A binder for this site must cover two kinds of surface at once: helices bearing aliphatic and aromatic side chains, and a proline-rich N-terminal loop whose backbone offers hydrogen-bonding groups. The target is an antitoxin Xre/MbcA/ParS-like toxin-binding domain-containing protein from Micrococcaceae, and the binder is a 124-residue nanobody. All structures and binding outcomes described here are computational estimates, and none has been measured.

Target sequence: MPTEPYRSPIPPQLWDAIRDEFGLPALGQVRDRLEAGSPYPEPVLRQLVRVFIDEGTFCPGFQFLPDMSLNPVVVDLFHRAVELKIPHNYFALWMVTPCHVLDGARPVNRCQEKHGPALLAAMESTVARAVA

Starting nanobody: EVQLVESGGGLVRAGGSLRLSCAASLRSPGIIILIMGWFRQDPGKEREFVAAITSINGSTSYPDSVKGRFTISKDNARNAVYLQMNNLKPEDTAVYYCAVLVLDFAREEFYDYWGQGTQVTVSS

Structure prediction before any mutation:
Amino acid sequence: MPTEPYRSPIPPQLWDAIRDEFGLPALGQVRDRLEAGSPYPEPVLRQLVRVFIDEGTFCPGFQFLPDMSLNPVVVDLFHRAVELKIPHNYFALWMVTPCHVLDGARPVNRCQEKHGPALLAAMESTVARAVA
Amino acid sequence: EVQLVESGGGLVRAGGSLRLSCAASLRSPGIIILIMGWFRQDPGKEREFVAAITSINGSTSYPDSVKGRFTISKDNARNAVYLQMNNLKPEDTAVYYCAVLVLDFAREEFYDYWGQGTQVTVSS
Repeated sequence: MPTEPYRSPIPPQLWDAIRDEFGLPALGQVRDRLEAGSPYPEPVLRQLVRVFIDEGTFCPGFQFLPDMSLNPVVVDLFHRAVELKIPHNYFALWMVTPCHVLDGARPVNRCQEKHGPALLAAMESTVARAVA
Repeated sequence: EVQLVESGGGLVRAGGSLRLSCAASLRSPGIIILIMGWFRQDPGKEREFVAAITSINGSTSYPDSVKGRFTISKDNARNAVYLQMNNLKPEDTAVYYCAVLVLDFAREEFYDYWGQGTQVTVSS
């Protein structure tokens, strides 16, 4: 194993885990579904969490509610992540990984409106020391 | 920064069992553990993969040489990973290393961290 920073692509096992639990549809599939179900897909498309794997763009399934609308807690988190310049792929990995600040819970399992402020604080705590 | 401490190695007769433990100490909330695993190494040879477990969903991976005999598990609350080794054979003799793949948000990079290793010796 290398003793330097990992320079290879993110291990496919991590994307496989997201695909297995949440789904990982291609952006084109998501766009087609949104356009079929709404006359106004552009605001939703603009807010999508996207991950970039090789030459493809995919949308992690954890951001969708059962009716295929976006979870507003995830939308707010991602909007803040973009402001903080967190890479899209890293945001997705943070969402699905146990977080010490959340007592070992994964952020994806705390995406209810009442937990929104705590999730924002946890994400900012994760990156704040990098900026300072 | 991640510090890894292995324990549980030792001398055991063929057919016996050992349980290795590895505890990770995280010095920063900006480090998340993505994969934890075990490798082993004979003197003069390259390290050999033994077992891995993902933090996301706990999925595990093993080479054929240990499948069915070795089991990896984790304790997220303690940032610990365990390797249960059953039906040990002399060819399992090696130094066993704990390893983790992390994402360090402060550096925006992925890093491998390794333990110092623990000796496992299986006698006939």

Residues are numbered sequentially along each chain, without an antibody numbering scheme. In the starting model, the binder's CDR1 and CDR2 loops lie against target residues including L14, A17, V96 and T97, while CDR3 reaches from target Y6 to Y90 and W94. Each trial is compared with the baseline, the best design up to that point.

## Trial 1: L34I and L103W

For L34I with L103W, the model expects binding to fall sharply. In the baseline, L34 of CDR1 rests against target L14 and L93, and L103 of CDR3 against target Y90. The variant has no reliable placement on the target. Either the shifted branch of isoleucine or the bulk of tryptophan could disturb the fit.

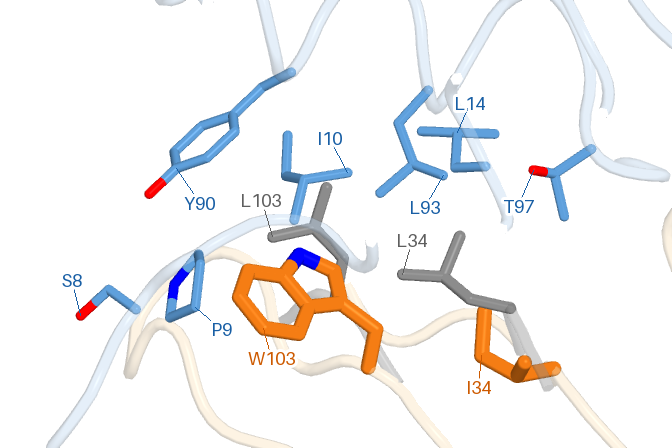
L103W and L34I are shown with target L14, Y90 and L93, with old side chains in gray, new ones in orange and target residues in blue. These views use one predicted model apiece and draw its polar contacts as dashes; the discussion ignores those that don't recur across predictions.

## Trial 2: T54I and D112Y

With T54I and D112Y, predicted binding is higher. Both original residues only graze the target. In CDR2, I54 now packs against target Q13, while in CDR3, Y112 lies against target Y6 and S8 and forms a backbone-to-backbone hydrogen bond with Y6. Binder E109 also gains a salt bridge to target R7, although binder N57 and A106 lose packing.

Replacing a carboxylate with an aromatic ring plausibly helps CDR3 settle along the N-terminal loop, but neither mutation is tested alone. Both enter the baseline.

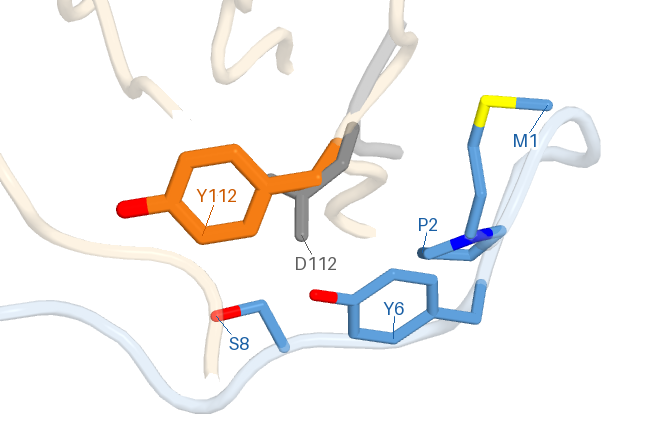
D112Y is shown with target M1, P2, Y6 and S8.

## Trial 3: I54R

The predicted effect of I54R is strongly unfavorable. The isoleucine packs against target Q13, whereas with arginine the model cannot place the binder with confidence. A long, charged side chain may be hard to accommodate so near the nonpolar target L14.

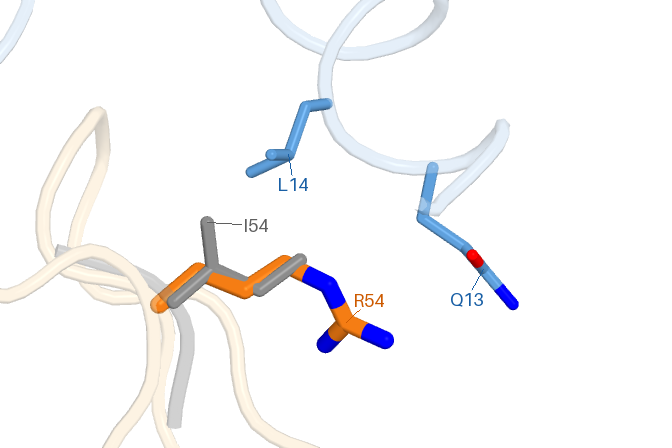
I54R is shown with target Q13 and L14.

## Trial 4: G30P, N57L and L103R

For the G30P, N57L and L103R variant, computed affinity falls steeply. Binder G30 and N57 ordinarily just brush target T126 and A17, respectively, and L103 meets target Y90. No dependable complex emerges. Proline restricts the CDR1 backbone and arginine puts charge into a nonpolar contact, but the cause cannot be assigned.

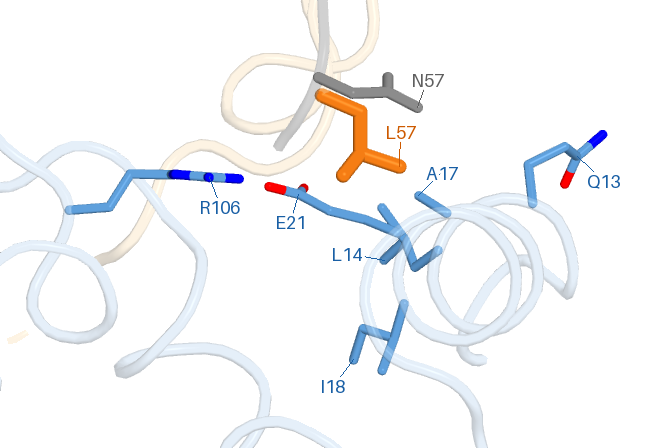
N57L is shown with target A17, I18 and E21, with the variant laid onto the earlier design's pose.

## Trial 5: L34V, L103D and Y113W

The model expects L34V, L103D and Y113W together to weaken binding greatly. The original residues contact target L14, Y90 and P5, respectively, and the variant's position is uncertain. Valine shortens the reach of CDR1, aspartate is costly to bury against a ring, and tryptophan needs more room, so any could contribute.

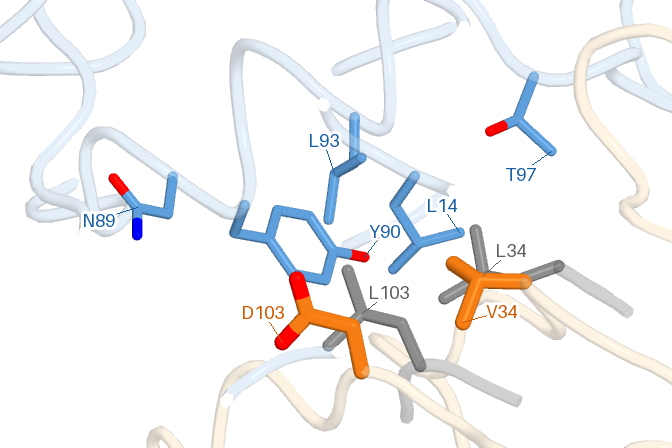
L103D and L34V are shown with target L14, Y90 and L93.

## Trial 6: E108S

With E108S, predicted binding is lower. This CDR3 position keeps its backbone hydrogen bond to target Y90, but serine loses the packing that glutamate makes against that residue. New contacts from binder P29, L34 and A106 do not compensate. The side chain therefore seems to contribute, through its size or its charge.

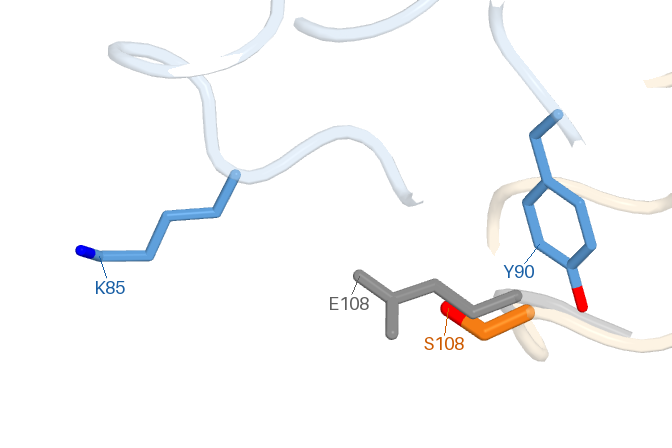
E108S is shown with target K85 and Y90.

## Trial 7: L34I, S55H and F105V

The computed effect of L34I, S55H and F105V is severely unfavorable. In the baseline, L34 meets target L14, S55 of CDR2 skims target T97 and P98, and F105 of CDR3 spans target Y90, W94, T126 and V127. The variant finds no convincing pose. Valine could hardly cover the same patch as phenylalanine, though the other mutations may share responsibility.

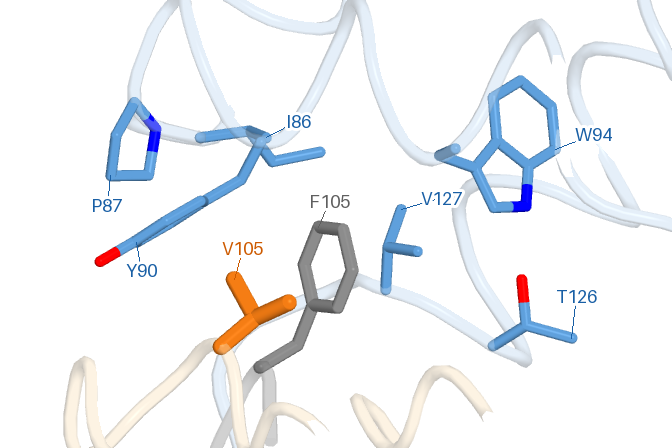
F105V is shown with target Y90, W94, T126 and V127.

## Trial 8: N57Y

For N57Y, predicted affinity drops far below the baseline. The asparagine in CDR2 makes only glancing contact with target A17, yet tyrosine leaves the binder without a reliable placement. The ring may crowd the target helix or alter the loop's shape. A light contact need not mean spare room.

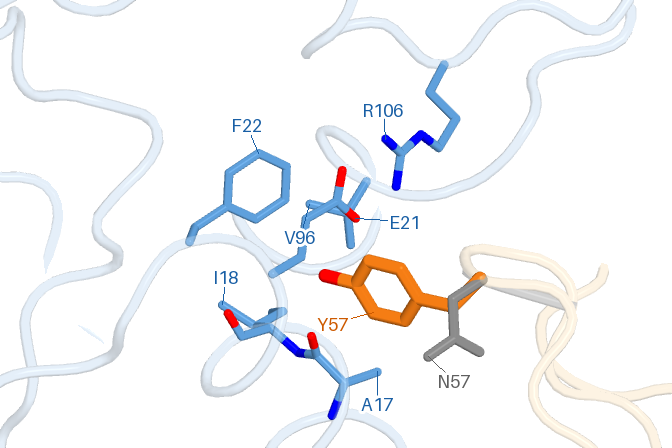
N57Y is shown with target A17, I18, E21 and F22.

## Trial 9: G30F, I32W and F105W

For G30F, I32W and F105W, the model expects a large fall in binding. Binder G30 lies near target T126, I32 packs against target W94 and T97, and F105 shares W94 and T126. No trustworthy complex is obtained. Enlarging all these side chains around one patch probably overfills it.

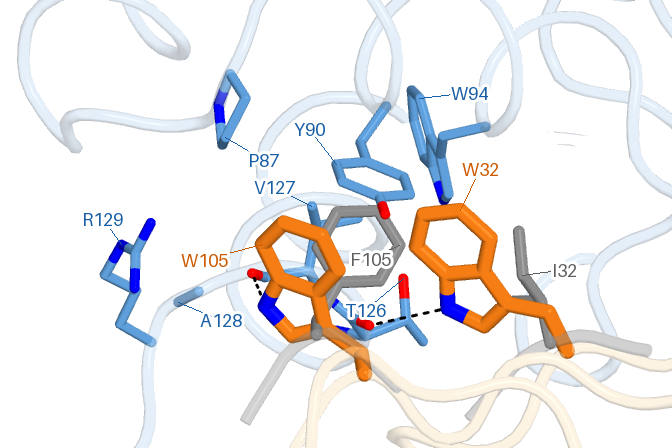
F105W and I32W are shown with target Y90, W94, T126 and V127.

## Trial 10: I56S and E108D

With I56S and E108D, predicted binding is about steady. In CDR2, S56 loses isoleucine's contacts with target L14 and A17 but retains target V96 and the backbone hydrogen bond to target R106. D108 preserves both packing and hydrogen bonding at target Y90, consistent with an acidic side chain suiting this position.

Binder P29 and A106 gain contacts, while F105 loses target V127. Gains and losses may cancel, and neither mutation is kept.

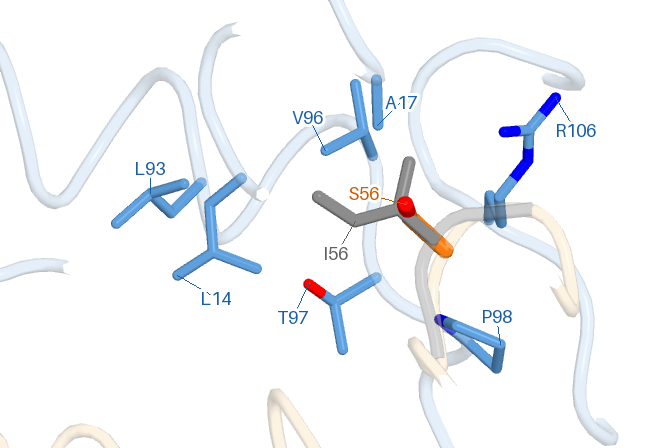
I56S is shown with target L14, A17, V96 and R106.

## Trial 11: R27Y and L103F

R27Y with L103F has essentially no effect on computed binding. Position 27 in CDR1 makes no persistent contact in either form, and F103 meets target Y90 as leucine does. Binder E108 loses its hydrogen bond to that tyrosine, and E109 and F110 lose some packing. Phenylalanine appears tolerable in this pairing, but the baseline stands.

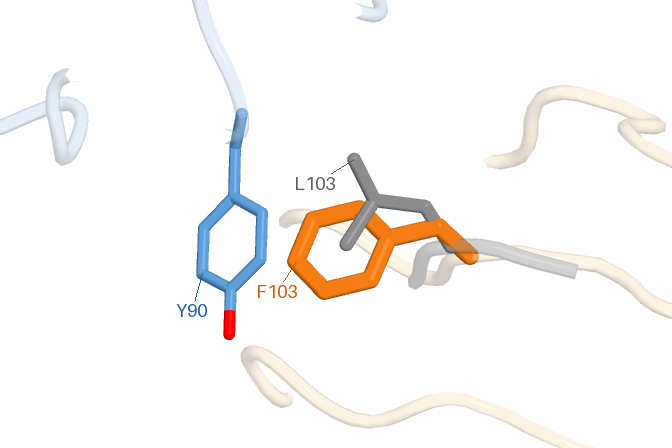
L103F is shown with target Y90.

## Trial 12: L34I, F105A and E109Q

For the L34I, F105A and E109Q variant, modelled affinity falls heavily. The mutations alter the contact with target L14, remove the ring beside target Y90 and W94, and neutralize the salt-bridge partner of target R7. The binding arrangement becomes uncertain. Every variant containing L34I has fared this way, but always with other mutations, so its own cost is unknown.

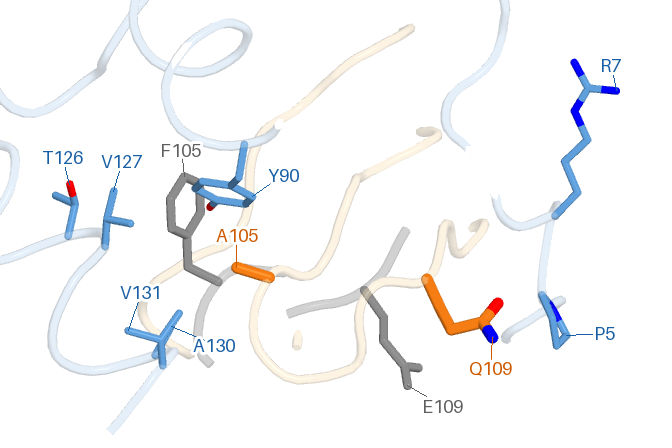
F105A and E109Q are shown with target R7, Y90, T126 and V127.

## Trial 13: G30N and I54F

The model expects binding to decline sharply with G30N and I54F. Binder G30 sits at the edge of target T126 and I54 against target Q13, and the variant cannot be positioned reliably. Position 54 may lack room for a ring, as it may for arginine, or CDR1 may need glycine's backbone freedom.

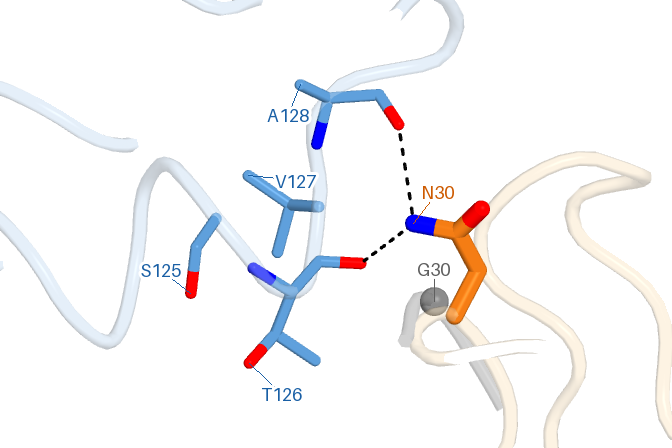
G30N is shown with target S125, T126, V127 and A128.

## Trial 14: R27K, L101F and Y111R

With R27K, L101F and Y111R, predicted binding is higher. K27 remains without a stable contact, and F101 of CDR3 meets target P11 as leucine does. R111 gives up tyrosine's packing against target P5, Y6 and R7, and binder E109 also loses packing against R7. These contacts do not explain the improvement, and no single mutation can be credited. All three join the baseline.

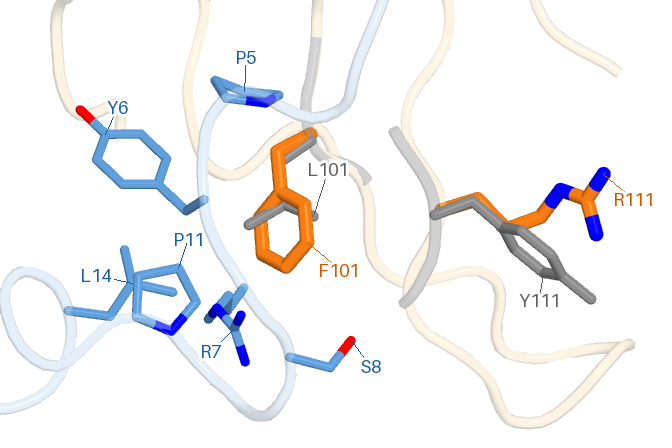
L101F and Y111R are shown with target P5, Y6, R7 and P11.

## Trial 15: I35L and S55R

The predicted effect of I35L with S55R is strongly unfavorable. In CDR1, L35 keeps target P11 but loses L14, while R55, like serine, only skims target T97 and P98. The binder shifts, gaining some contacts while its F105 leaves target W94 and V127. Altered branching at 35 or added bulk at 55 may displace it.

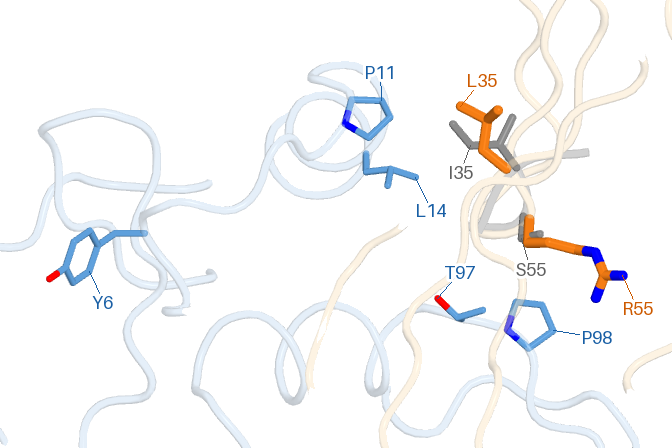
I35L and S55R are shown with target P11, L14, T97 and P98.

## Trial 16: I56T

For I56T, computed affinity falls far below the baseline. Threonine retains target V96 and the backbone hydrogen bond to target R106 but loses target L14 and A17. Lost nonpolar packing is a tempting explanation, yet serine loses the same contacts in trial 10 with little net effect. That trial includes E108D and uses an earlier baseline, so the cost may depend on context.

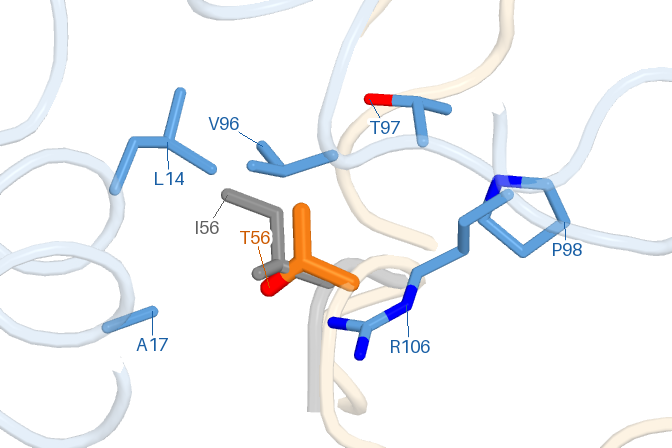
I56T is shown with target L14, A17, V96 and R106.

## Trial 17: F101G

For F101G, the model expects binding to rise. Glycine gives up the contact with target P11, and the interface rearranges. Binder I54 moves from target Q13 to L14, F105 gains target I86 but loses W94, and in the framework Y97 reaches target M1 while N76 leaves target P98. Removing the ring may give CDR3 the room or flexibility to seat differently. The mutation is carried forward.

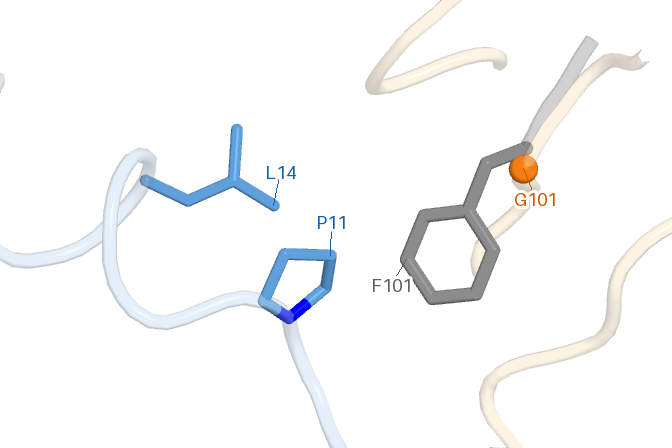
F101G is shown with target P11 and L14.

## Trial 18: F105W and Y112F

With F105W and Y112F, predicted binding is much lower. W105 keeps target I86 and Y90 and adds W94, T126 and V127, while F112 preserves the packing and backbone hydrogen bond of tyrosine. Binder E108 loses target P87. The contacts scarcely explain so large a decline, although strain from the larger ring or loss of the hydroxyl might. Neither mutation is kept.

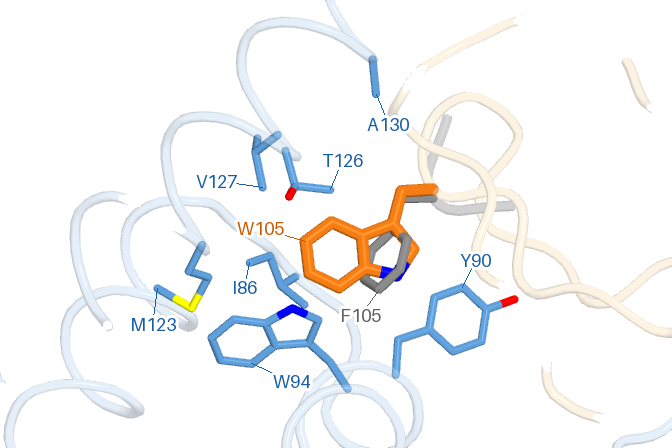
F105W is shown with target I86, Y90, W94, T126 and V127.

## The resulting design

The best design is that of trial 17, which differs from the start by R27K, T54I, L101G, Y111R and D112Y. Its predicted binding is far better than the starting nanobody's, and its interface is modelled with confidence.

Final nanobody: EVQLVESGGGLVRAGGSLRLSCAASLKSPGIIILIMGWFRQDPGKEREFVAAIISINGSTSYPDSVKGRFTISKDNARNAVYLQMNNLKPEDTAVYYCAVGVLDFAREEFRYYWGQGTQVTVSS

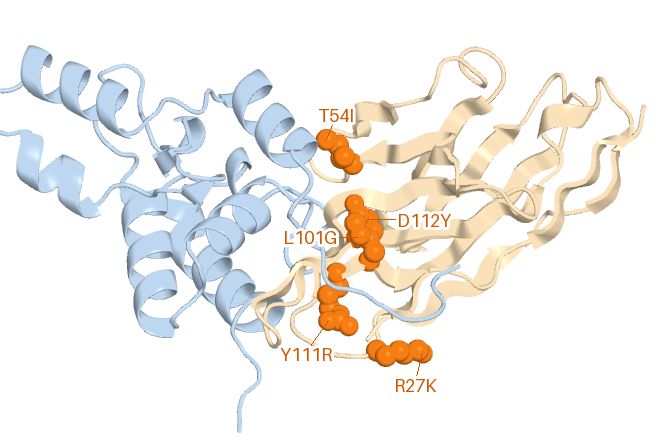
The final complex is shown with the target in pale blue, the binder in pale orange and the side chains that differ from the start as orange spheres.

Along the target's N-terminal loop, the predictions favor backbone pairing supported by aromatic packing. Binder F110 hydrogen-bonds to the backbone of target S8 and covers I10 and P11, while binder Y112 pairs with target Y6. Binder E109, R111, Y113 and W114 add contacts along target P5 to R7. Nearby, binder position 101 does better as glycine than as phenylalanine.

On the helices, the predictions favor moderately sized nonpolar side chains: binder L34, I54 and I56 around target L14, I35 against target Q13, and I32 against target W94 and T97. Target Y90 is best served by leucine, or possibly phenylalanine, at binder position 103, phenylalanine at 105 and an acidic residue at 108.

The clearest mutations to avoid are those predicted to weaken binding on their own: I54R, N57Y, I56T and E108S. Replacing binder G30, L34 or F105, or putting charge at 103, is also disfavored, though only on the evidence of combined mutations. Throughout, the predictions appear to favor side chains that fit the available space over those that simply touch more of the target.